# Substitutions in an antibody Fv modelled against the acetylase RimI

The target was ribosomal protein S18 acetylase RimI from Cohaesibacter.

Target sequence: MSYRLRSATLSDFEALVHLSVLSFSSGLSGAYAPDLIEQSVPFISQVSKPLIQSGQLYVAEADDDLLVGAGGWSRDYHGLPSVAGVGHIRQFVVHPDWMRHGIGRALFDRCLNAAPDIVQFDCQASLSGMSFYHSLGFEAVCEDEVELPNGIIFPTYLMRYCRPADR

Starting Fv, numbered sequentially along each chain: VH: QVQLQQSGAELVRPGTSVKMSCKAAGYTLDVLFMGWIKQRPGHGLEWIGDIYPNTRLSNYNEKFKVKATLTADTSSVTAYMQLSSLTSEDSAIYYCTRGLINIFQYWGQGTLVTVSA VL: DIVMTQSPSSLAMSVGQKVTLSCKSSQSLYNSLSDDDSVAWYQQKPGQSPKMLVYFVDLRHSGVPDRFIGSGSGTDFTLTISSVQAEDLADYFCQQLFWTPTTFGAGTKLELK

Co-folded model of the target and the binder:
């Protein structure tokens, strides 16, 4: 199975939401209660129009224009001022049928190559995504959470990647 | 192209229940929500709730949580809404919608419900 | 619930004129999950179902003419029709699309002079 990476465009918006819903619907089991997953997925699968417009959201595209992965990065996060050398990992998802094909790593490598001035990447990871980020070299920092608009608290973990010191 | 076919108008008596349907056709996005909107003259548009047909997860406006029951048949991509204990305040046009969460991209033709003694 | 206040309540215009419709929310509509302001606009012609024009402030739905331009941020949002056509005579509703329950404005009626 083969795929290629490209930047997302606004024409991908609905397909990206679809991919995010599929990814979270299957990928969160085992780490979260089923009712919590069902109540959270519609909100945590939101896609950022500004991130797409920045050119810093990347997609993995298979044959027939099927999106099989997405992920990107930004300098700012939640409207907070940017910090020099610090970036944020954003909106990483992989199609459940395309897991273990190296898509997540390829997307992260694209982020690293696009942002040579970023020495630290932070990620608000789902509990089920922590093993993936560990495999990329992220370390767990502290418990975190997302308050959703329906009043539900969705537990997460702040994870951090630092570029190797011998640069 | 998405098309939403709603069931026909209903003339019903107070205290009874009514169940209406909305079938999606012509487009196969299986992650879109099906929602329900009430419209009465002088009261504008009110969101009742929505349902995700794949999992049948439903979300309700608290104002309608006792009044309305949302269900779905995932194989036919058909959503249903049952209104219970009908009163004259329930006389309205009820639209079904399909789209992303809270984004009502496509609308059915509406089902007129008239509650008359 | 977030209150959406539309102004004016009605407006009479001639074909070809620029129209600006206002929508103000009772709180900021920025949401950090999408990094965007959470506003949509709908058109409803007499006897018809509503039709979506724009969502997330300015993202046009498929088939919507480019004379319909959404803008704004925070609590203040506008829908501009750059050159009104006869078929644009309708009621226009804004909506906050993120917080539960999602809520609509009371509408602005656009009439032809």
């Amino acid at each position: 199975m083969s795929y290629r990476l490209r930047s997302a465009t606004l024409s991908d918006f609905e397909a990206l939401v679809h991919l995010s819903v599929l990814s979270f619907s299957s990928g969160l089991s085992g780490a979260y209660a089923p009712d919590l997953i069902e109540q959270s997925v519609p909100f945590i699968s939101q896609v950022s129009k500004p991130l797409i417009q920045s050119g810093q959201l990347y997609v993995a595209e298979a044959d027939d224009d099927l999106l099989v992965g997405a992920g990107g990065w930004s300098r700012d996060y939640h409207g907070l001022p940017s910090v020099a050398g610090v970036g944020h990992i954003r909106q990483f998802v992989v199609h459940p049928d395309w897991m273990r094909h190296g898509i997540g790593r390829a997307l992260f490598d694209r982020c690293l190559n696009a942002a040579p001035d970023i020495v630290q990447f932070d990620c608000q990871a789902s509990l089920s995504g922590m093993s993936f980020y560990h495999s990329l070299g992220f370390e767990a920092v502290c418990e975190d959470e997302v308050e959703l608009p329906n009043g539900i608290i969705f537990p997460t973990y702040l994870m951090r990647y630092c570029r190797p010191a011998d640069r | 192209q998405v098309q939403l076919q709603q069931s026909g108008a209903e003339l019903v008596r107070p205290g009874t229940s009514v169940k209406m349907s909305c079938k999606a056709a012509g487009y196969t996005l299986d992650v879109l929500f099906m929602g329900w909107i009430k419209q009465r003259p002088g009261h504008g548009l009110e969101w009742i709730g929505d349902i995700y047909p794949n999992t049948r997860l439903s979300n309700y406006n608290e104002k309608f949580k006792v009044k309305a029951t949302l269900t779905a048949d995932t194989s036919s991509v058909t959503a249903y809404m049952q209104l219970s204990s009908l009163t004259s305040e329930d006389s309205a046009i009820y639209y079904c919608t399909r789209g992303l969460i809270n984004i009502f991209q496509y609308w059915g033709q509406g089902t007129l419900v008239t509650v008359s003694a | 619930d977030i209150v959406m206040t539309q102004s004016p309540s009605s407006l009479a215009m001639s074909v070809g004129q620029k129209v600006t419709l206002s929508c103000k929310s009772s709180q900021s509509l920025y949401n950090s999950l999408s990094d965007d302001d959470s506003v949509a606009w709908y058109q409803q012609k007499p006897g018809q179902s509503p039709k979506m024009l724009v969502y997330f402030v300015d993202l046009r739905h498929s088939g919507v003419p480019d004379r319909f331009i959404g803008s704004g941020s925070g609590t203040d949002f506008t829908l501009t029709i750059s050159s009104v056509q006869a078929e644009d005579l309708a009621d226009y509703f804004c909506q906050q699309l993120f917080w539960t329950p999602t809520t609509f404005g009371a509408g602005t009626k656009l009439e032809l002079k």

All structures and binding outcomes here are predictions, with no affinity measurements behind them.

## Step 1: VH Phe33 to tyrosine, Ile101 to proline

Tyrosine in place of VH Phe33 (CDR-H1), with proline in place of VH Ile101 (CDR-H3), was predicted to improve binding. The aromatic ring at 33 moved from target Pro42 to Val21, while position 101 kept Pro42 and exchanged Phe43 for Val21. VH Ser58 and Asn59 also gained backbone hydrogen bonds to target Glu38. Covering the nonpolar valine may have helped, although neither substitution was tested alone. The pair became the baseline.

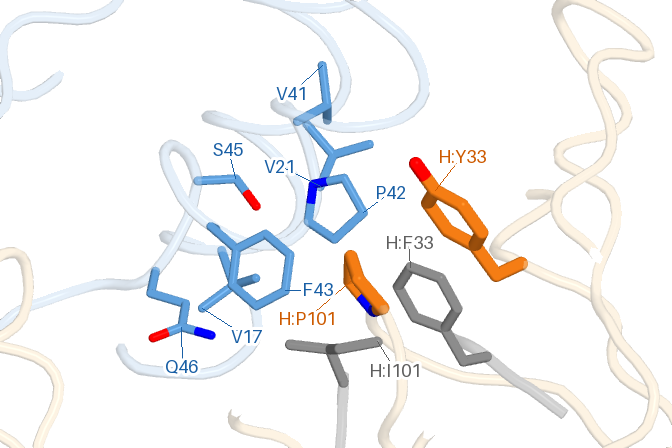
VH Ile101Pro and Phe33Tyr near target Val21, Pro42 and Phe43, with old side chains gray, new ones orange and target residues blue. The close-ups each come from a single predicted structure, whose polar contacts are dashed; the text counts only contacts that most of the models share.

## Step 2: VH Pro101 to glutamate, VL Asp35 to glutamate

Predicted binding was weaker with glutamate in place of both VH Pro101 and VL Asp35 (CDR-L1). VH Glu101 still lay against target Val21 and Pro42, a nonpolar setting that probably suited a carboxylate poorly. VL Glu35 kept the salt bridge to target Arg90 and added a hydrogen bond to Ser48, but VL Ser34 lost its backbone bond to that serine. Neither substitution was kept.

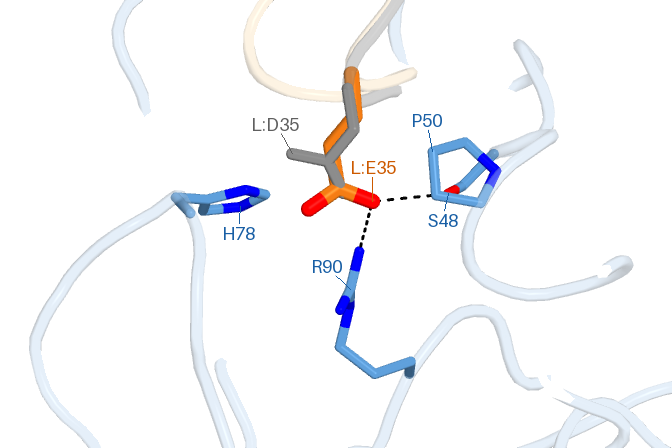
VL Asp35Glu with target Ser48, Pro50, His78 and Arg90.

## Step 3: VL Leu59 to valine

Valine in place of VL Leu59 (CDR-L2) ranked far lower than the baseline. Leucine had touched target Phe13 and Lys49, whereas valine reached only the lysine. The shorter side chain presumably left the aromatic ring less covered, and leucine was retained.

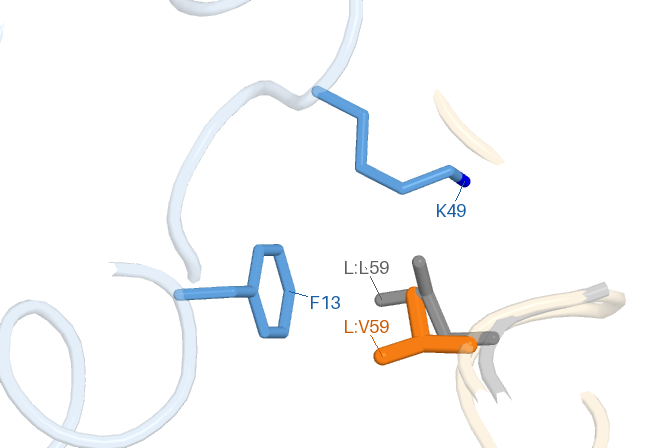
VL Leu59Val beside target Phe13 and Lys49.

## Step 4: VL Asn31 to lysine

Lysine in place of VL Asn31 (CDR-L1) was computed to be highly unfavorable. The asparagine had hydrogen-bonded to target Gln46 and rested against Pro149; lysine only grazed Gln46. A compact amide apparently fitted where a long, charged chain did not, so asparagine stayed.

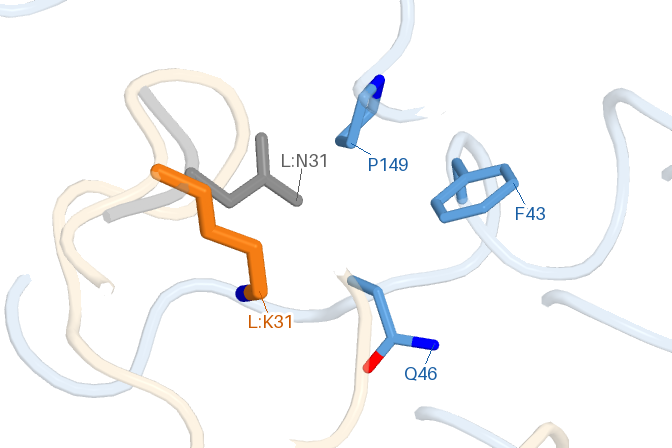
VL Asn31Lys with target Phe43, Gln46 and Pro149.

## Step 5: VH Asp30 to serine, Pro101 to histidine

With serine in place of VH Asp30 (CDR-H1) and histidine in place of VH Pro101, the design was inferior by the score. Position 30 gave up only a marginal contact with target His18. Histidine touched target Pro42 and Phe43 but left Val21, as did VH Tyr52, and VH Ser58 and Asn59 lost their backbone bonds to Glu38. Poorer coverage of Val21 may have contributed. The baseline stood.

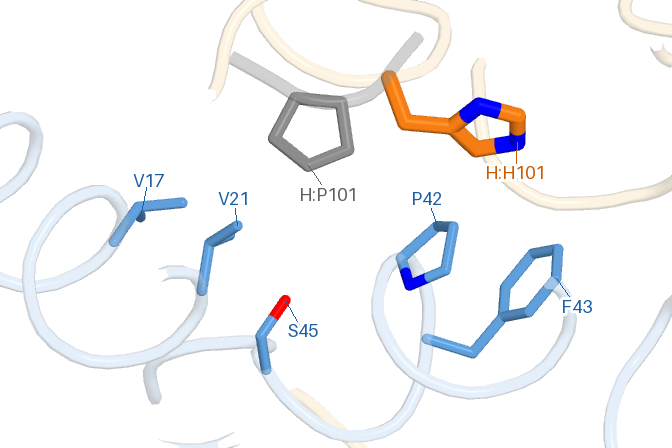
VH Pro101His near target Val21, Pro42 and Phe43.

## Step 6: VL Ser34 to alanine, Asp36 to glutamate

Alanine in place of VL Ser34 and glutamate in place of VL Asp36, both in CDR-L1, were predicted to impair binding. Serine had hydrogen-bonded to target Gln46 and, through backbone, to Ser48; alanine merely brushed that loop. Glutamate still touched target Lys49 but lacked aspartate's salt bridge, suggesting that geometry mattered as well as charge. Either loss could explain the result, and both substitutions were dropped.

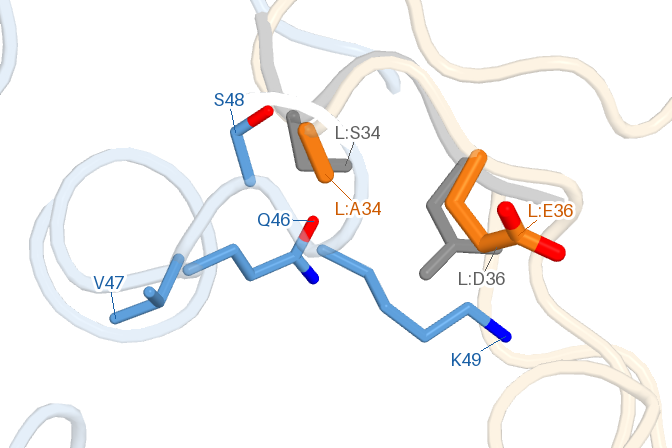
VL Ser34Ala and Asp36Glu along target Gln46, Val47, Ser48 and Lys49.

## Step 7: VH Tyr52 to glutamate, Ser58 to valine

The variant with glutamate in place of VH Tyr52 and valine in place of VH Ser58, both in CDR-H2, ranked lower. Tyrosine had covered target Val21 and Ser25, and serine had formed a backbone bond to Glu38. Neither replacement held a stable contact, and VH Asn59 also left Glu38. The loop seemed to have loosened its hold, and the pair was discarded.

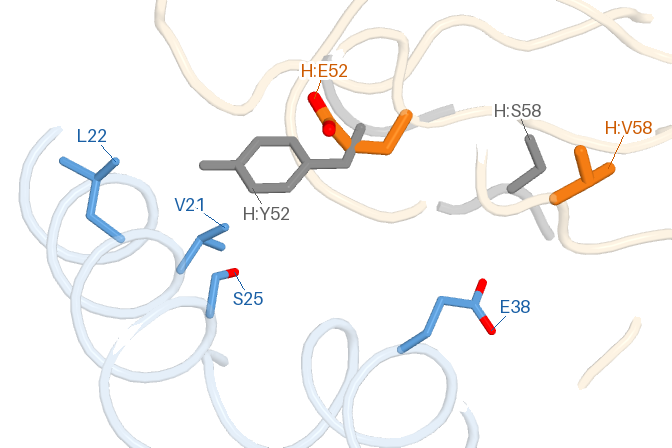
VH Tyr52Glu and Ser58Val near target Val21, Ser25 and Glu38.

## Step 8: VH Asn59 to arginine, VL Leu59 to phenylalanine

Arginine in place of VH Asn59 (CDR-H2), with phenylalanine in place of VL Leu59, left predicted binding essentially unchanged. Arginine lay against target Glu38 and Pro42 without forming a salt bridge, and the backbone bonds to Glu38 disappeared. Phenylalanine traded target Lys49 for Leu10 but kept Phe13, consistent with a need to reach that ring. Gains and losses may have cancelled; the baseline was kept.

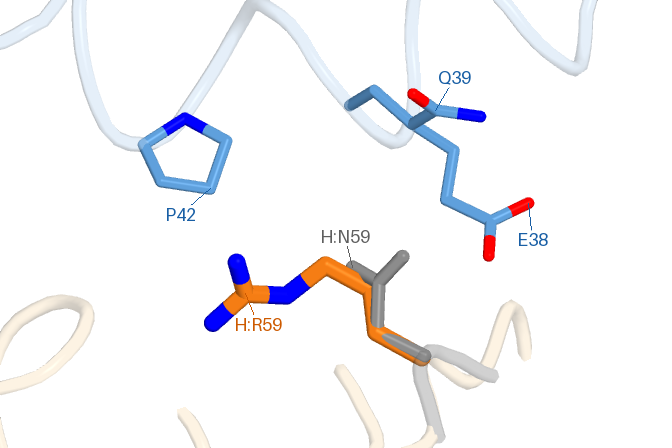
VH Asn59Arg with target Glu38, Gln39 and Pro42.

## Step 9: VL Asp35 to asparagine, Phe98 to tyrosine

Predicted binding was stronger with asparagine in place of VL Asp35 and tyrosine in place of VL Phe98 (CDR-L3). Asparagine replaced the salt bridge to target Arg90 with hydrogen bonds to Arg90 and Ser48, so a negative charge appeared dispensable there. Tyrosine lay against target Pro149 as phenylalanine had, and VL Leu33 gained contact with Leu148. The individual contributions were unresolved, and both substitutions entered the baseline.

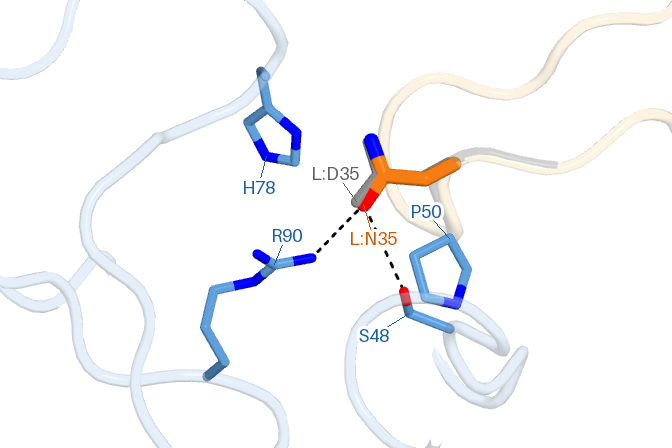
VL Asp35Asn among target Ser48, Pro50, His78 and Arg90.

## Step 10: VL Leu33 to alanine, Ser34 to aspartate

Alanine in place of VL Leu33 (CDR-L1), with aspartate in place of VL Ser34, was markedly inferior by the score. The variant could not be placed reliably on the target, so its contacts were unknown. Leucine had nestled against target His78, Val146 and Leu148, with a backbone bond to Arg90, while serine had bonded to Gln46 and Ser48. Lost nonpolar bulk, the added charge or both could have been responsible. The baseline was unchanged.

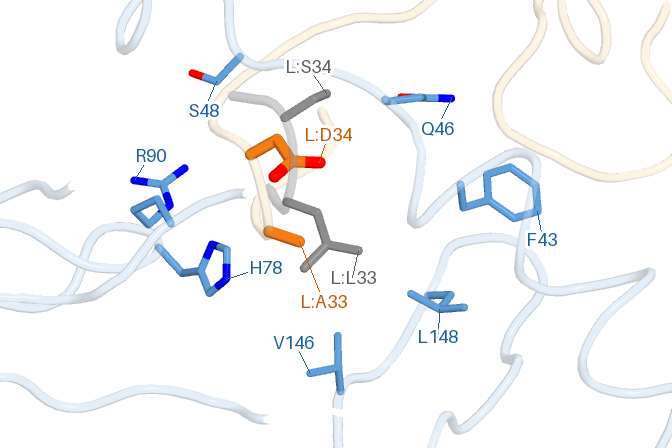
VL Ser34Asp and Leu33Ala laid onto the earlier design's pose, near target Gln46, Ser48, His78, Val146 and Leu148.

## Step 11: VH Asn102 to phenylalanine, VL Ser34 to threonine

Phenylalanine in place of VH Asn102 (CDR-H3) and threonine in place of VL Ser34 were together computed to be favorable. Asparagine had scarcely reached target Pro42, whereas phenylalanine settled against Pro42 and Phe43, a plausible hydrophobic gain. Threonine lost the hydrogen bond to target Gln46 but kept the backbone bond to Ser48 and fitted along Gln46, Val47 and Ser48. Elsewhere, VL Tyr98 gained a backbone bond to target Asn150, and VL Asn35 lost its bond to Arg90. Both substitutions were carried forward.

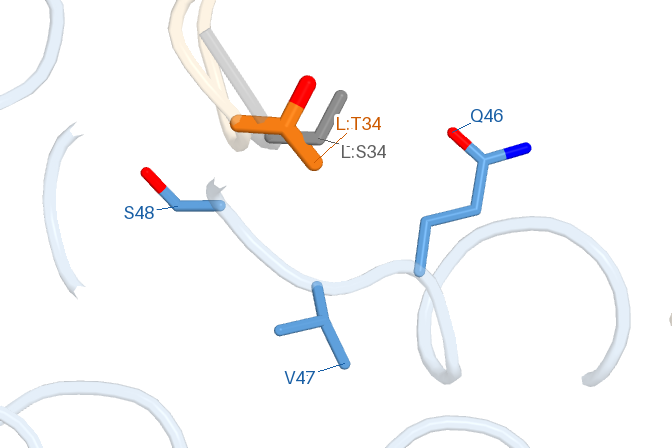
VL Ser34Thr beside target Gln46, Val47 and Ser48.

## Step 12: VH Ser58 to histidine, Leu100 to histidine

Histidine in place of both VH Ser58 and VH Leu100 (CDR-H3) was predicted to impair binding severely. Position 58 lost its hydrogen bonds to target Glu38. At 100, leucine had lain against target Glu14 and Val17; histidine bonded to the Glu14 backbone and touched Val17 and His18. That new bond evidently did not offset the losses, which included the bonds from VL Tyr98 and Trp99 to target Asn150. Neither histidine was adopted.

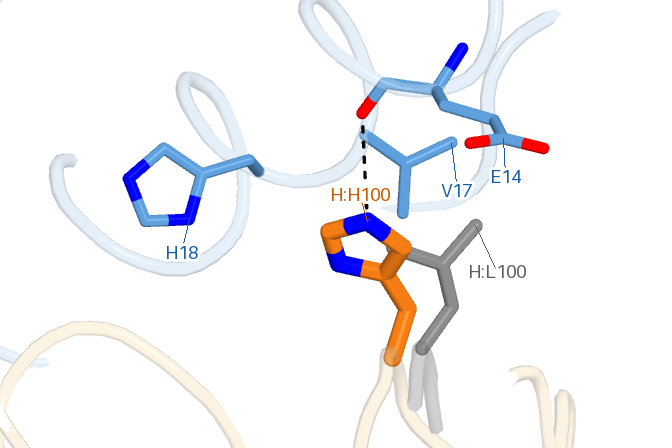
VH Leu100His with target Glu14, Val17 and His18.

## Step 13: VH Gln105 to leucine

Leucine in place of VH Gln105 (CDR-H3) ranked about level with the baseline. A hydrogen bond to target Glu14 gave way to simple packing against the same residue, suggesting that the bond offered little advantage. Glutamine remained.

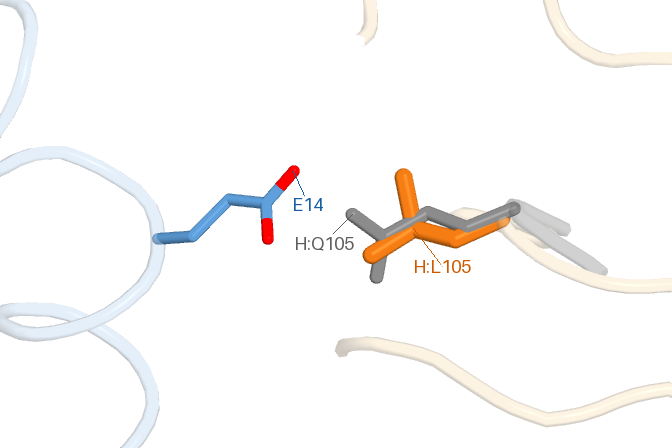
VH Gln105Leu beside target Glu14.

## Step 14: VL Thr100 to phenylalanine

With phenylalanine in place of VL Thr100 (CDR-L3), predicted binding was weaker. The ring touched target Phe43 and Asn150, but threonine's hydrogen bonds to Asn150 vanished, along with the backbone bond from VL Tyr98. This polar loop residue apparently needed bonding partners more than nonpolar cover, and threonine was kept.

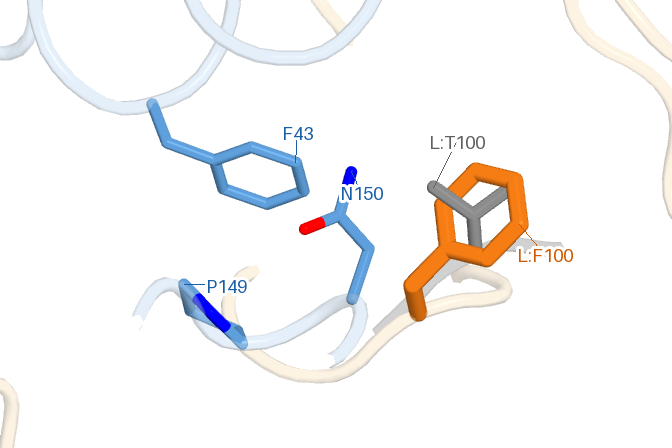
VL Thr100Phe near target Phe43, Pro149 and Asn150.

## Step 15: VL Asp58 to leucine, Tyr98 to aspartate

Leucine in place of VL Asp58 (CDR-L2), combined with aspartate in place of VL Tyr98, ranked much lower. Leucine could not maintain the salt bridge to target Lys49 and only skimmed Leu10. Aspartate at 98 lost most of the contact with target Pro149, which probably suited an aromatic face, and the backbone bond to Asn150. The cost could not be divided between them, and both were set aside.

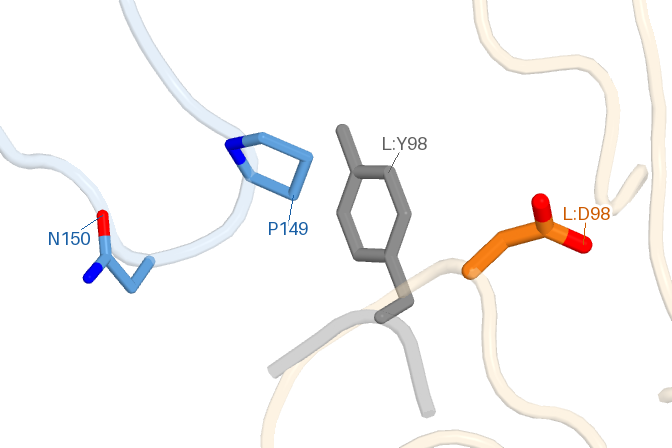
VL Tyr98Asp with target Pro149 and Asn150.

## Step 16: VH Leu57 to methionine

Methionine in place of VH Leu57 (CDR-H2) was superior by the score. Leucine had touched only target Glu38, while methionine also reached Ser25 and Val41. Its longer, flexible side chain probably filled the space between these helical residues more fully, and it was retained.

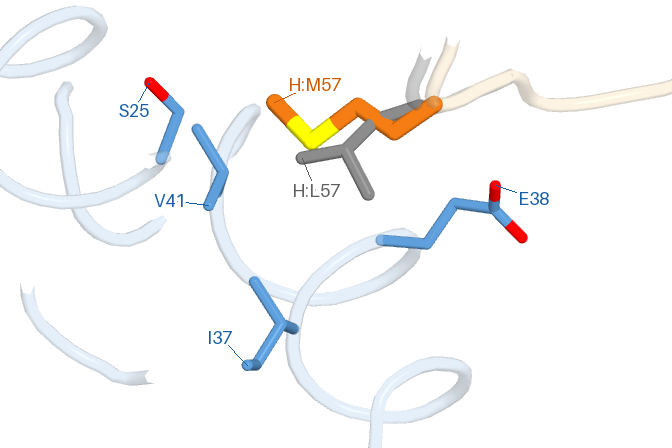
VH Leu57Met among target Ser25, Ile37, Glu38 and Val41.

## The resulting design

The best design came from step 16 and ranked far higher than the start, with a confidently predicted interface. It carried VH Tyr33, Met57, Pro101 and Phe102, and VL Thr34, Asn35 and Tyr98.

Final Fv: VH: QVQLQQSGAELVRPGTSVKMSCKAAGYTLDVLYMGWIKQRPGHGLEWIGDIYPNTRMSNYNEKFKVKATLTADTSSVTAYMQLSSLTSEDSAIYYCTRGLPFIFQYWGQGTLVTVSA VL: DIVMTQSPSSLAMSVGQKVTLSCKSSQSLYNSLTNDDSVAWYQQKPGQSPKMLVYFVDLRHSGVPDRFIGSGSGTDFTLTISSVQAEDLADYFCQQLYWTPTTFGAGTKLELK

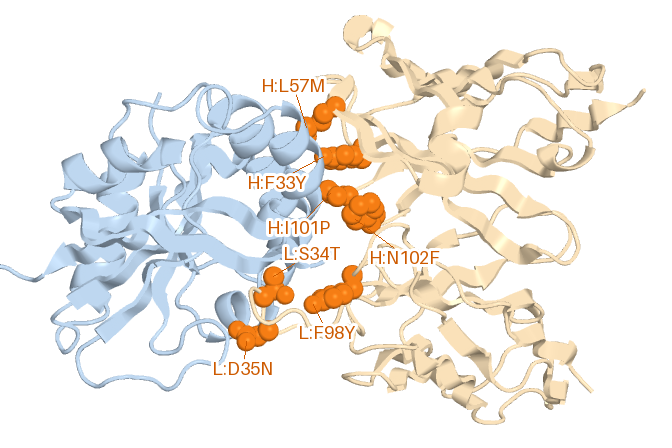
The whole final complex, with the target pale blue, the binder pale orange and side chains that differ from the start as orange spheres.

## What the predictions favor against RimI

The predictions favored nonpolar or aromatic cover for the target's helices: VH Tyr33, Tyr52 and Pro101 on Val21, VH Leu100 on Val17, VH Phe102 on Pro42 and Phe43, and VH Met57 extending to Val41. Target Phe13 called for a side chain at VL 59 long enough to reach it. Nearby loops and strands suited VL Leu33 against target His78 and Leu148, and an aromatic VL 98 against Pro149.

Polar sites favored compact partners: VL Asn31 for target Gln46, VL Thr34 for Ser48, VL Thr100 for Asn150 and VH Ser58 for Glu38. Aspartates at VL 36 and 58 paired with target Lys49, whereas Arg90 did not appear to require a salt bridge.

The clearest substitutions to avoid were valine at VL 59, lysine at VL 31 and phenylalanine at VL 100. Designs also ranked lower when carboxylates replaced the rings at VH 52, VH 101 or VL 98, or when the salt bridges to target Lys49 were disrupted, although that evidence came only from paired substitutions.